The target is the chromosome partitioning protein ParA: MFGFRKKAPENKGADEQEIDRQAESISEKITTLEQELANNPRAGETQKQLMLEYNRALSLFAKSRRFRQEIDPLFIKIDELRNTIRKSI

The starting design is a 93-residue minibinder: DFHFSKLSPSRQRTFFKMFEPVFFTLEMITGDKTPVKNFRKFWNRGDVSVREMEKNFLPVFKSSKKKVSSGKPLSEVEELLKTLLEKLKIAQN

Predicted starting complex, target first:
Amino acid sequence: MFGFRKKAPENKGADEQEIDRQAESISEKITTLEQELANNPRAGETQKQLMLEYNRALSLFAKSRRFRQEIDPLFIKIDELRNTIRKSI
Amino acid sequence: DFHFSKLSPSRQRTFFKMFEPVFFTLEMITGDKTPVKNFRKFWNRGDVSVREMEKNFLPVFKSSKKKVSSGKPLSEVEELLKTLLEKLKIAQN
């Protein structure tokens, strides 16, 4: 029985490690922005930046087995921030 | 061209949940509720394609540049939308 396959090794572990590293970094940035907003709830630019980071986190967490569990809590945070922003009109 | 109706209902709902906040963020940047309303109407048609999403929503970013003092947040939202569309194309293979 003869068969061989030429298949370039993939850096799948390295790719997922990089995604997880970025996910950890964006989680830290989110925590910082949430603290800033708690200290200054009327900071519209902080609200905009936080919503941008939430969107980036959604896209990034979807790629990660570690962070997929954090997607549902993230949707809740997005809904809460949206409600806060609309009440502030 | 790929149609969202070929995805399982669970995956369609997940993609909707990922797309809708992008359009809300566009509303925050521009003050215009029309794109998020149009996205919801578009999605409710039930048989939406990736090419139709690109055709109907990517041009919104060019017209939205007139409504903002800085283009950087707008460009980030556009890139997020493009990334989601690309993931959908890849996930279907």
């Amino acid at each position: 029985m003869f068969g061989f396959r030429k298949k370039a090794p993939e850096n799948k572990g390295a790719d997922e490690q990089e995604i997880d590293r970025q996910a950890e970094s964006i989680s830290e940035k989110i925590t910082t922005l949430e603290q800033e907003l708690a200290n200054n709830p009327r900071a519209g630019e902080t609200q905009k930046q936080l919503m941008l980071e939430y969107n980036r986190a959604l896209s990034l967490f979807a790629k990660s087995r570690r962070f997929r569990q954090e997607i549902d809590p993230l949707f809740i945070k997005i809904d809460e921030l949206r409600n806060t922003i609309r009440k502030s009109i | 061209d790929f149609h969202f109706s070929k995805l399982s209902p669970s995956r369609q709902r997940t993609f909707f949940k990922m797309f809708e906040p992008v359009f809300f963020t566009l509303e925050m940047i521009t003050g215009d509720k029309t794109p998020v309303k149009n996205f919801r109407k578009f999605w409710n048609r039930g048989d939406v394609s990736v090419r139709e999403m690109e055709k109907n929503f990517l041009p919104v970013f060019k017209s939205s540049k007139k409504k903002v003092s800085s283009g950087k947040p707008l460009s980030e939202v556009e890139e997020l939308l493009k990334t989601l569309l690309e993931k959908l194309k890849i996930a279907q293979n």

The site is helical, with hydrophobic ParA residues (Met51, Leu52, Leu58, Phe75, Ile78, Ile85) alongside polar Asn55 and basic Lys48, Arg56, Lys63, Arg82 and Arg86. The binder meets it mainly through helices 1 and 4. All structures and binding effects here come from computation, not experiment. Each step mutates the incumbent, the best binder so far, and is compared with it.

## Step 1

What does Lys17Met/Met28Glu/Leu80Glu do across helices 1 and 4?

Predicted affinity falls sharply, and the starting design stays. Originally, Lys17 rests on target Phe75, Met28 against Met51 and Ile85, and Leu80 against Asn55 and Arg56. The variant cannot be placed reliably. Charging two hydrophobic contact positions may be costly, but the mutations are not separated.

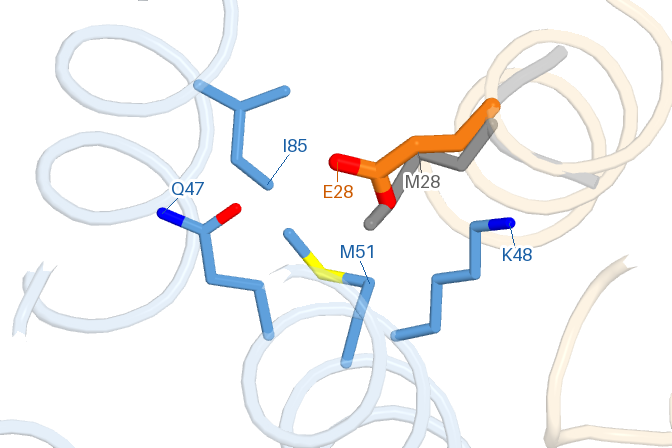
Met28Glu laid onto the earlier pose near target Gln47, Lys48, Met51 and Ile85, with the old side chain gray, the new orange and target residues blue. The close-ups each come from a single predicted structure, whose polar contacts are dashed; the text counts only contacts that most of the models share.

## Step 2

How does Pro21Asn fare in helix 1?

It is predicted to weaken binding and is dropped. Either side chain touches target Ile78, but the binder shifts, losing Lys17's contact with target Phe75 and Val22's backbone hydrogen bond to target Asn55.

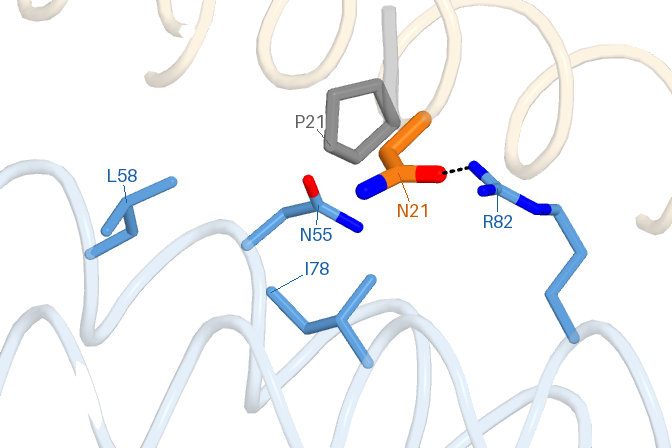
Pro21Asn beside target Asn55, Leu58, Ile78 and Arg82.

## Step 3

What about Pro21Asn/Val22Ile/Arg45Lys, in helices 1 and 2?

Predicted affinity rises, making this the incumbent. Asn21 keeps proline's contact with target Ile78 and adds hydrogen bonds to target Asn55 and Arg82. Ile22 only grazes Asn55, losing valine's backbone bond, and position 45 stays off the interface. Since Pro21Asn alone was unfavorable, one or both companions matter, perhaps by positioning its amide.

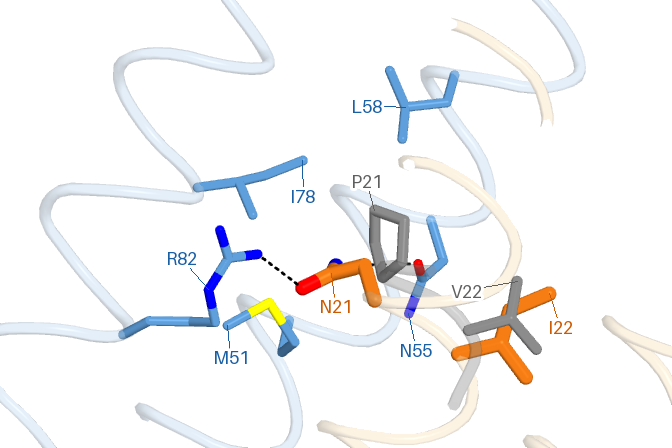
Pro21Asn/Val22Ile among target Met51, Asn55, Ile78 and Arg82.

## Step 4

How does helix 1 respond to the aromatic pair Asn21Trp/Ile29Tyr?

The pair is predicted to destabilize the complex and is discarded. Trp21 spreads onto target Met51, Tyr54 and Leu81 but loses the hydrogen bond to Arg82, while Tyr29 newly reaches target Lys48. The binder shifts, and its Met18, Thr25 and Met28 lose contacts, suggesting that added bulk displaces existing packing.

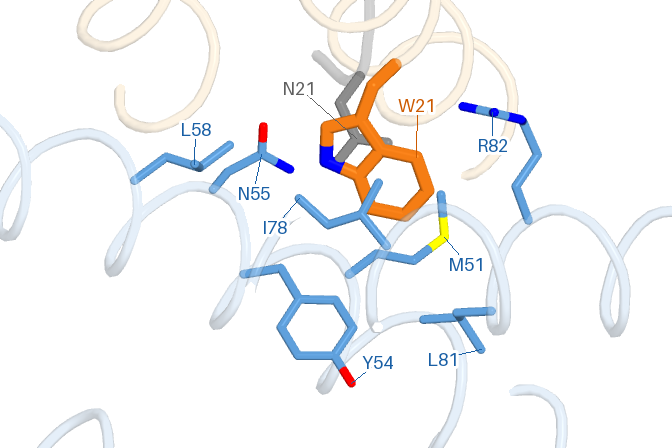
Asn21Trp among target Met51, Tyr54, Asn55, Ile78, Leu81 and Arg82.

## Step 5

What follows from Val48Pro, in a binder loop?

Predicted affinity decreases steeply, so valine stays. Neither residue holds a steady contact with ParA, leaving the result unexplained by the interface. Proline's restricted backbone might strain the loop.

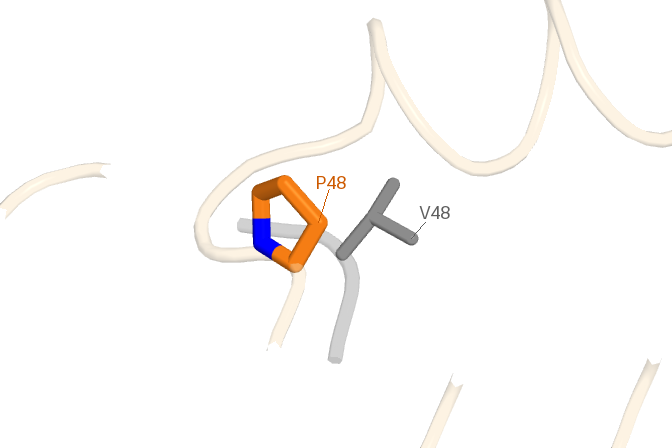
Val48Pro, with no target residue close enough to draw.

## Step 6

What happens with Lys17Ile/Asn21Asp in helix 1?

It is predicted to impair binding severely and is rejected. In the incumbent, Lys17 touches target Phe75 and Asn21 bonds to target Asn55 and Arg82; the variant has no dependable pose. Aspartate adds charge and lacks the amide's hydrogen-bond donor, though either mutation could be responsible.

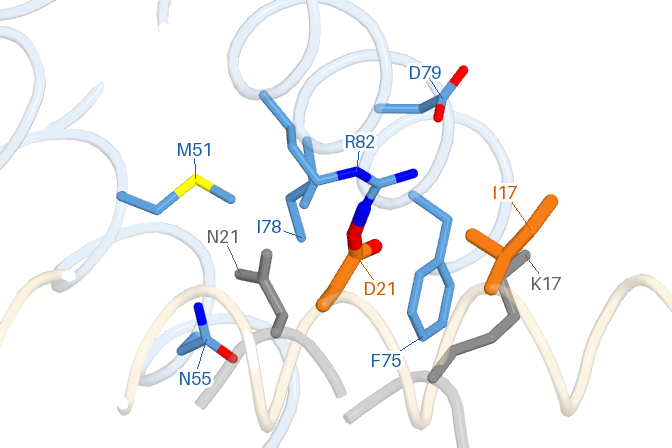
Lys17Ile/Asn21Asp near target Asn55, Phe75, Asp79 and Arg82.

## Step 7

Where does Gln12Arg/Lys87Leu, in helices 1 and 4, lead?

It is predicted to strengthen binding greatly, and both mutations carry forward. Position 12 has no lasting contact before or after. Lys87 lay against target Lys63, whereas leucine touches both Ala62 and Lys63. Replacing a like charge with nonpolar packing plausibly helps, although it is not tested alone.

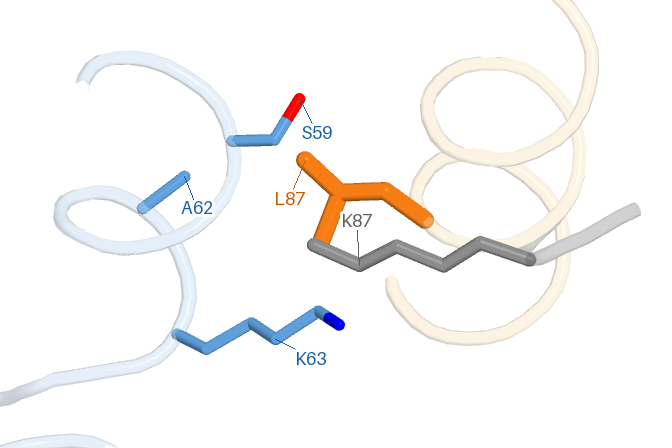
Lys87Leu beside target Ser59, Ala62 and Lys63.

## Step 8

What is the effect of Ile22Lys/Leu87Arg in the same helices?

Predicted affinity falls a long way, and the incumbent holds. Arg87 gives up target Ala62 and returns positive charge beside Lys63, consistent with repulsion. Lys22, like isoleucine, only brushes target Asn55 but may share the cost, and binder Met18 loses target Leu58.

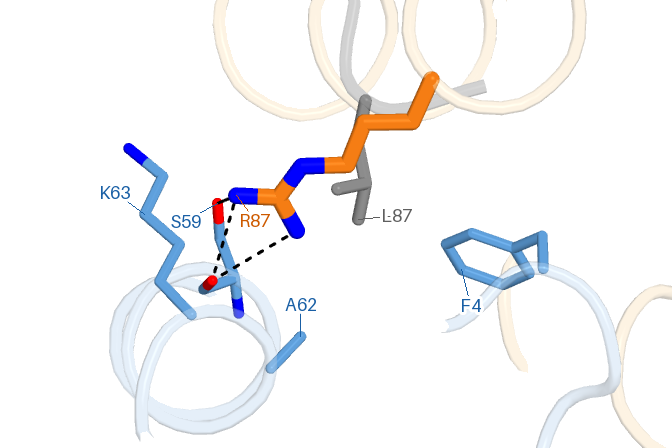
Leu87Arg near target Ser59, Ala62 and Lys63.

## Step 9

How does Asn21Val compare in helix 1?

It is predicted to weaken binding, so asparagine remains. Valine still touches target Ile78 but cannot make the side-chain hydrogen bonds to Asn55 and Arg82. A new salt bridge from binder Glu20 to Arg82 apparently does not compensate.

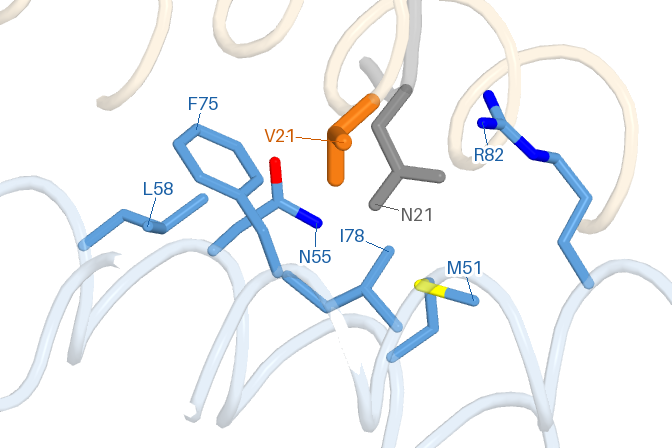
Asn21Val amid target Asn55, Ile78 and Arg82.

## Step 10

And Asn21Ile/Val77Tyr, in helices 1 and 4?

Predicted affinity is essentially unchanged, and neither is adopted. In a shifted pose, Ile21 loses the hydrogen bonds but lies against target Phe75 as well as Ile78. Tyr77 loses valine's faint contact with target Leu52. Extra packing and rearranged salt bridges may offset the missing bonds.

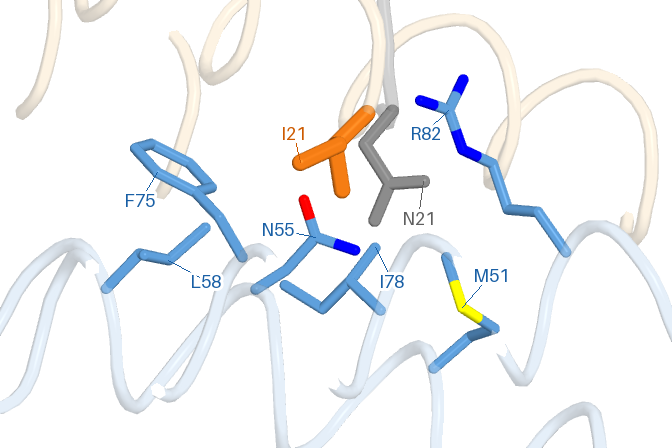
Asn21Ile amid target Asn55, Phe75, Ile78 and Arg82.

## Step 11

What does Asn21Arg do at this helix 1 position?

It is predicted to destabilize the complex severely and is set aside. No reliable pose emerges, but a long, positive side chain probably fits poorly where asparagine met target Ile78 and Arg82.

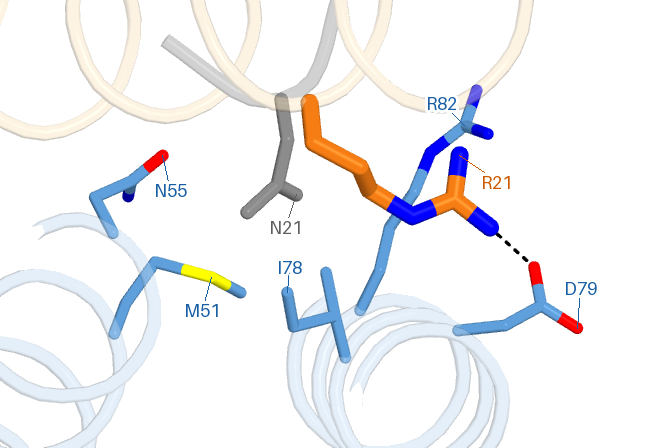
Asn21Arg near target Asn55, Ile78, Asp79 and Arg82.

## Step 12

What comes of Phe24Thr/Leu84Phe, in helices 1 and 4?

Predicted affinity decreases sharply, and the pair is dropped. Phe24 covered target Met51, Arg82 and Ile85, while the smaller threonine reaches only Arg82. Phe84 gains contacts with target Leu58 and Ser59 that leucine lacked, but binder Met18 loses Leu58.

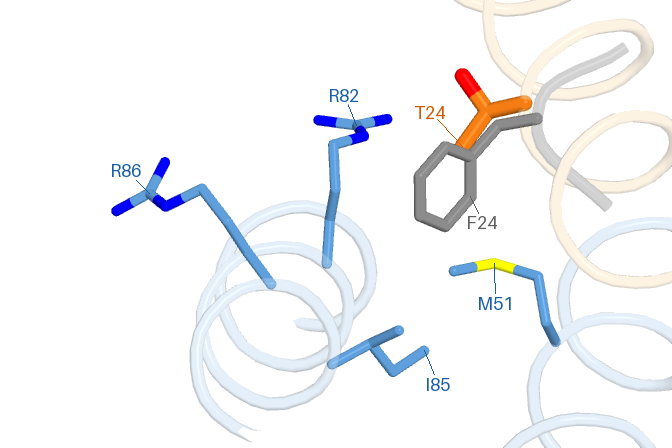
Phe24Thr facing target Met51, Arg82, Ile85 and Arg86.

## Step 13

How does Leu84Phe behave alone?

It is predicted to stabilize the complex and joins the incumbent, implicating Phe24Thr in the previous loss. Here neither residue at 84 steadily touches ParA, so the effect may come through the binder's own packing. Binder Met18 gains target Ile71, Ile29 gains target Lys48, and Glu20 bridges to target Arg82. Some contacts go, including Asn21's bond to Arg82.

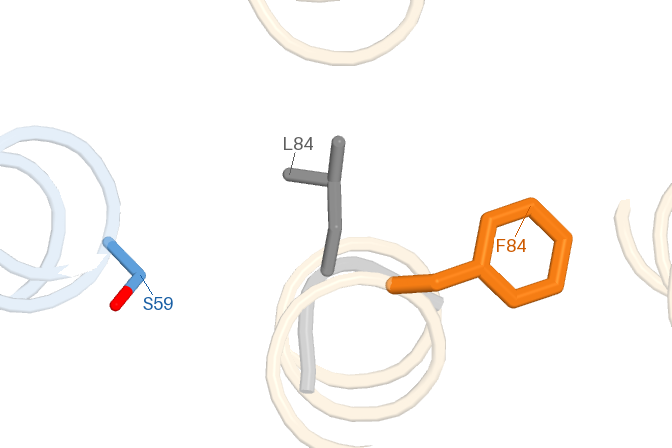
Leu84Phe near target Ser59.

## Step 14

What results from Phe24Asp in helix 1?

Predicted affinity falls steeply, so phenylalanine stays. Aspartate forms salt bridges with target Arg82 and Arg86 but abandons the ring's packing against Met51 and Ile85. The binder shifts, and its Thr25 loses target Met51 and Leu52. Charge pairing seems a poor substitute for hydrophobic coverage here.

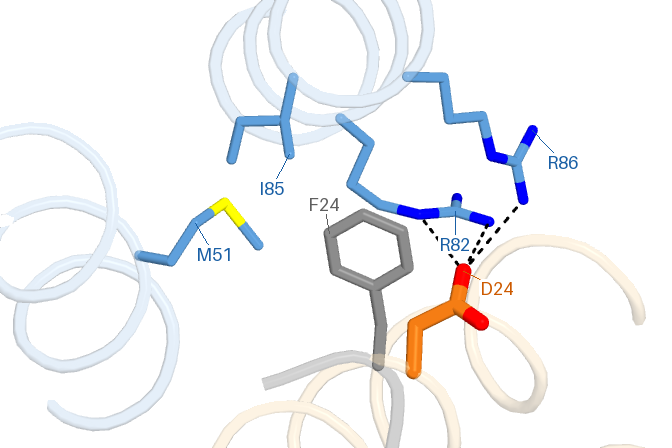
Phe24Asp facing target Met51, Arg82, Ile85 and Arg86.

## Step 15

What about Met28Ser, one helical turn along?

It is predicted to weaken binding greatly and is not kept. Methionine spans target Gln47, Lys48, Met51 and Ile85, while serine scarcely reaches Lys48 and the pose moves. This patch appears to need a long, nonpolar side chain.

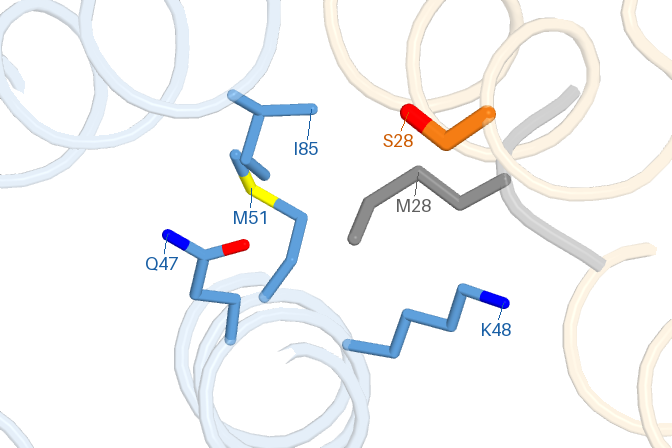
Met28Ser beside target Gln47, Lys48, Met51 and Ile85.

## Step 16

How does helix 4 take Thr83Ile/Glu86Asp?

Predicted affinity stays about level, and the incumbent stands. Ile83 keeps threonine's contact with target Asn55 and adds Arg56, while the shorter Asp86 loses glutamate's salt bridge to target Lys63. The effects may cancel, or both may be small.

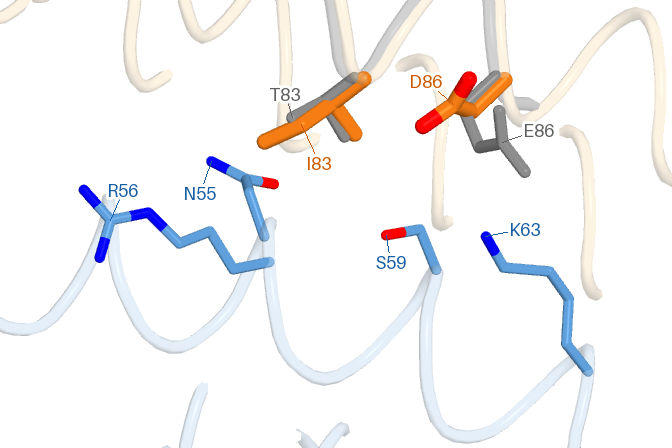
Thr83Ile/Glu86Asp along target Asn55, Arg56, Ser59 and Lys63.

## Step 17

What does Arg12Pro/Met53Val/Glu86Asp do in helices 1, 3 and 4?

It is predicted to impair binding and is rejected. Asp86 again loses the bridge to target Lys63, and the shifted binder loses the contacts gained in step 13. Positions 12 and 53 stay off the interface, though proline and valine could unsettle their helices. No single cause is isolated.

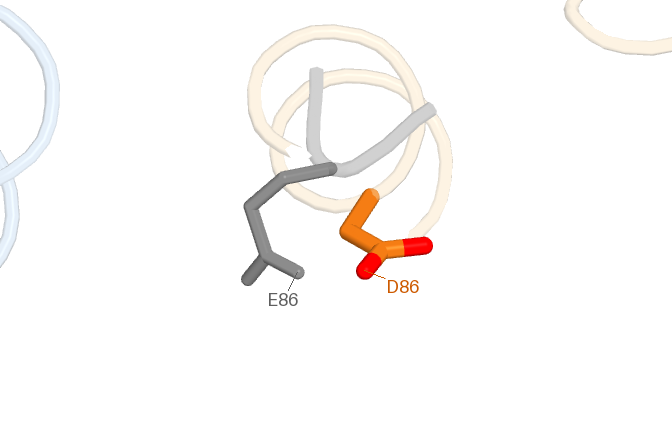
Glu86Asp, with the old binder laid onto the new pose and no target residue close enough to draw.

## What ParA wants from a binder

The best design, from step 13, carries Gln12Arg/Pro21Asn/Val22Ile/Arg45Lys/Leu84Phe/Lys87Leu and has far higher predicted affinity than the start: DFHFSKLSPSRRRTFFKMFENIFFTLEMITGDKTPVKNFRKFWNKGDVSVREMEKNFLPVFKSSKKKVSSGKPLSEVEELLKTFLELLKIAQN

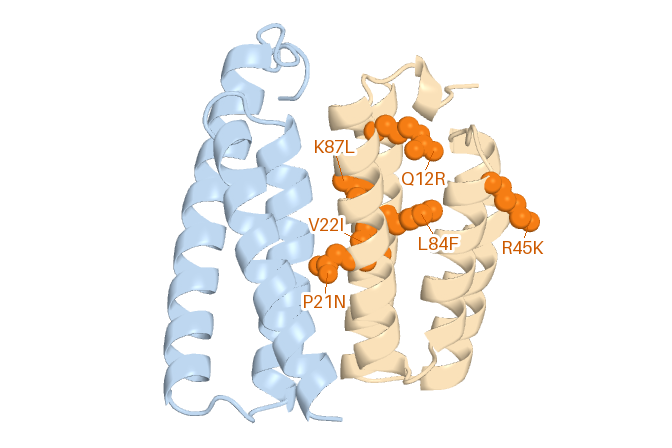
The final complex, with ParA pale blue, the binder pale orange and side chains that differ from the start as orange spheres.

The predictions favor large hydrophobic side chains at binder positions 24 and 28, covering target Met51 and Ile85. Met18 extends this face, while Asn21 and Thr25 hydrogen-bond to target Asn55. Position 21 depends on context: asparagine is favored with Val22Ile/Arg45Lys, and isoleucine is tolerated with Val77Tyr.

On helix 4, they favor phenylalanine at 84 and, with less direct evidence, leucine at 87, which ends up against target Ser59. Binder glutamates 20, 27, 76, 79 and 86 pair with ParA's basic residues.

They disfavor small polar replacements at 24 or 28, arginine or valine at 21, proline at loop position 48, and probably positive charge facing target Lys63.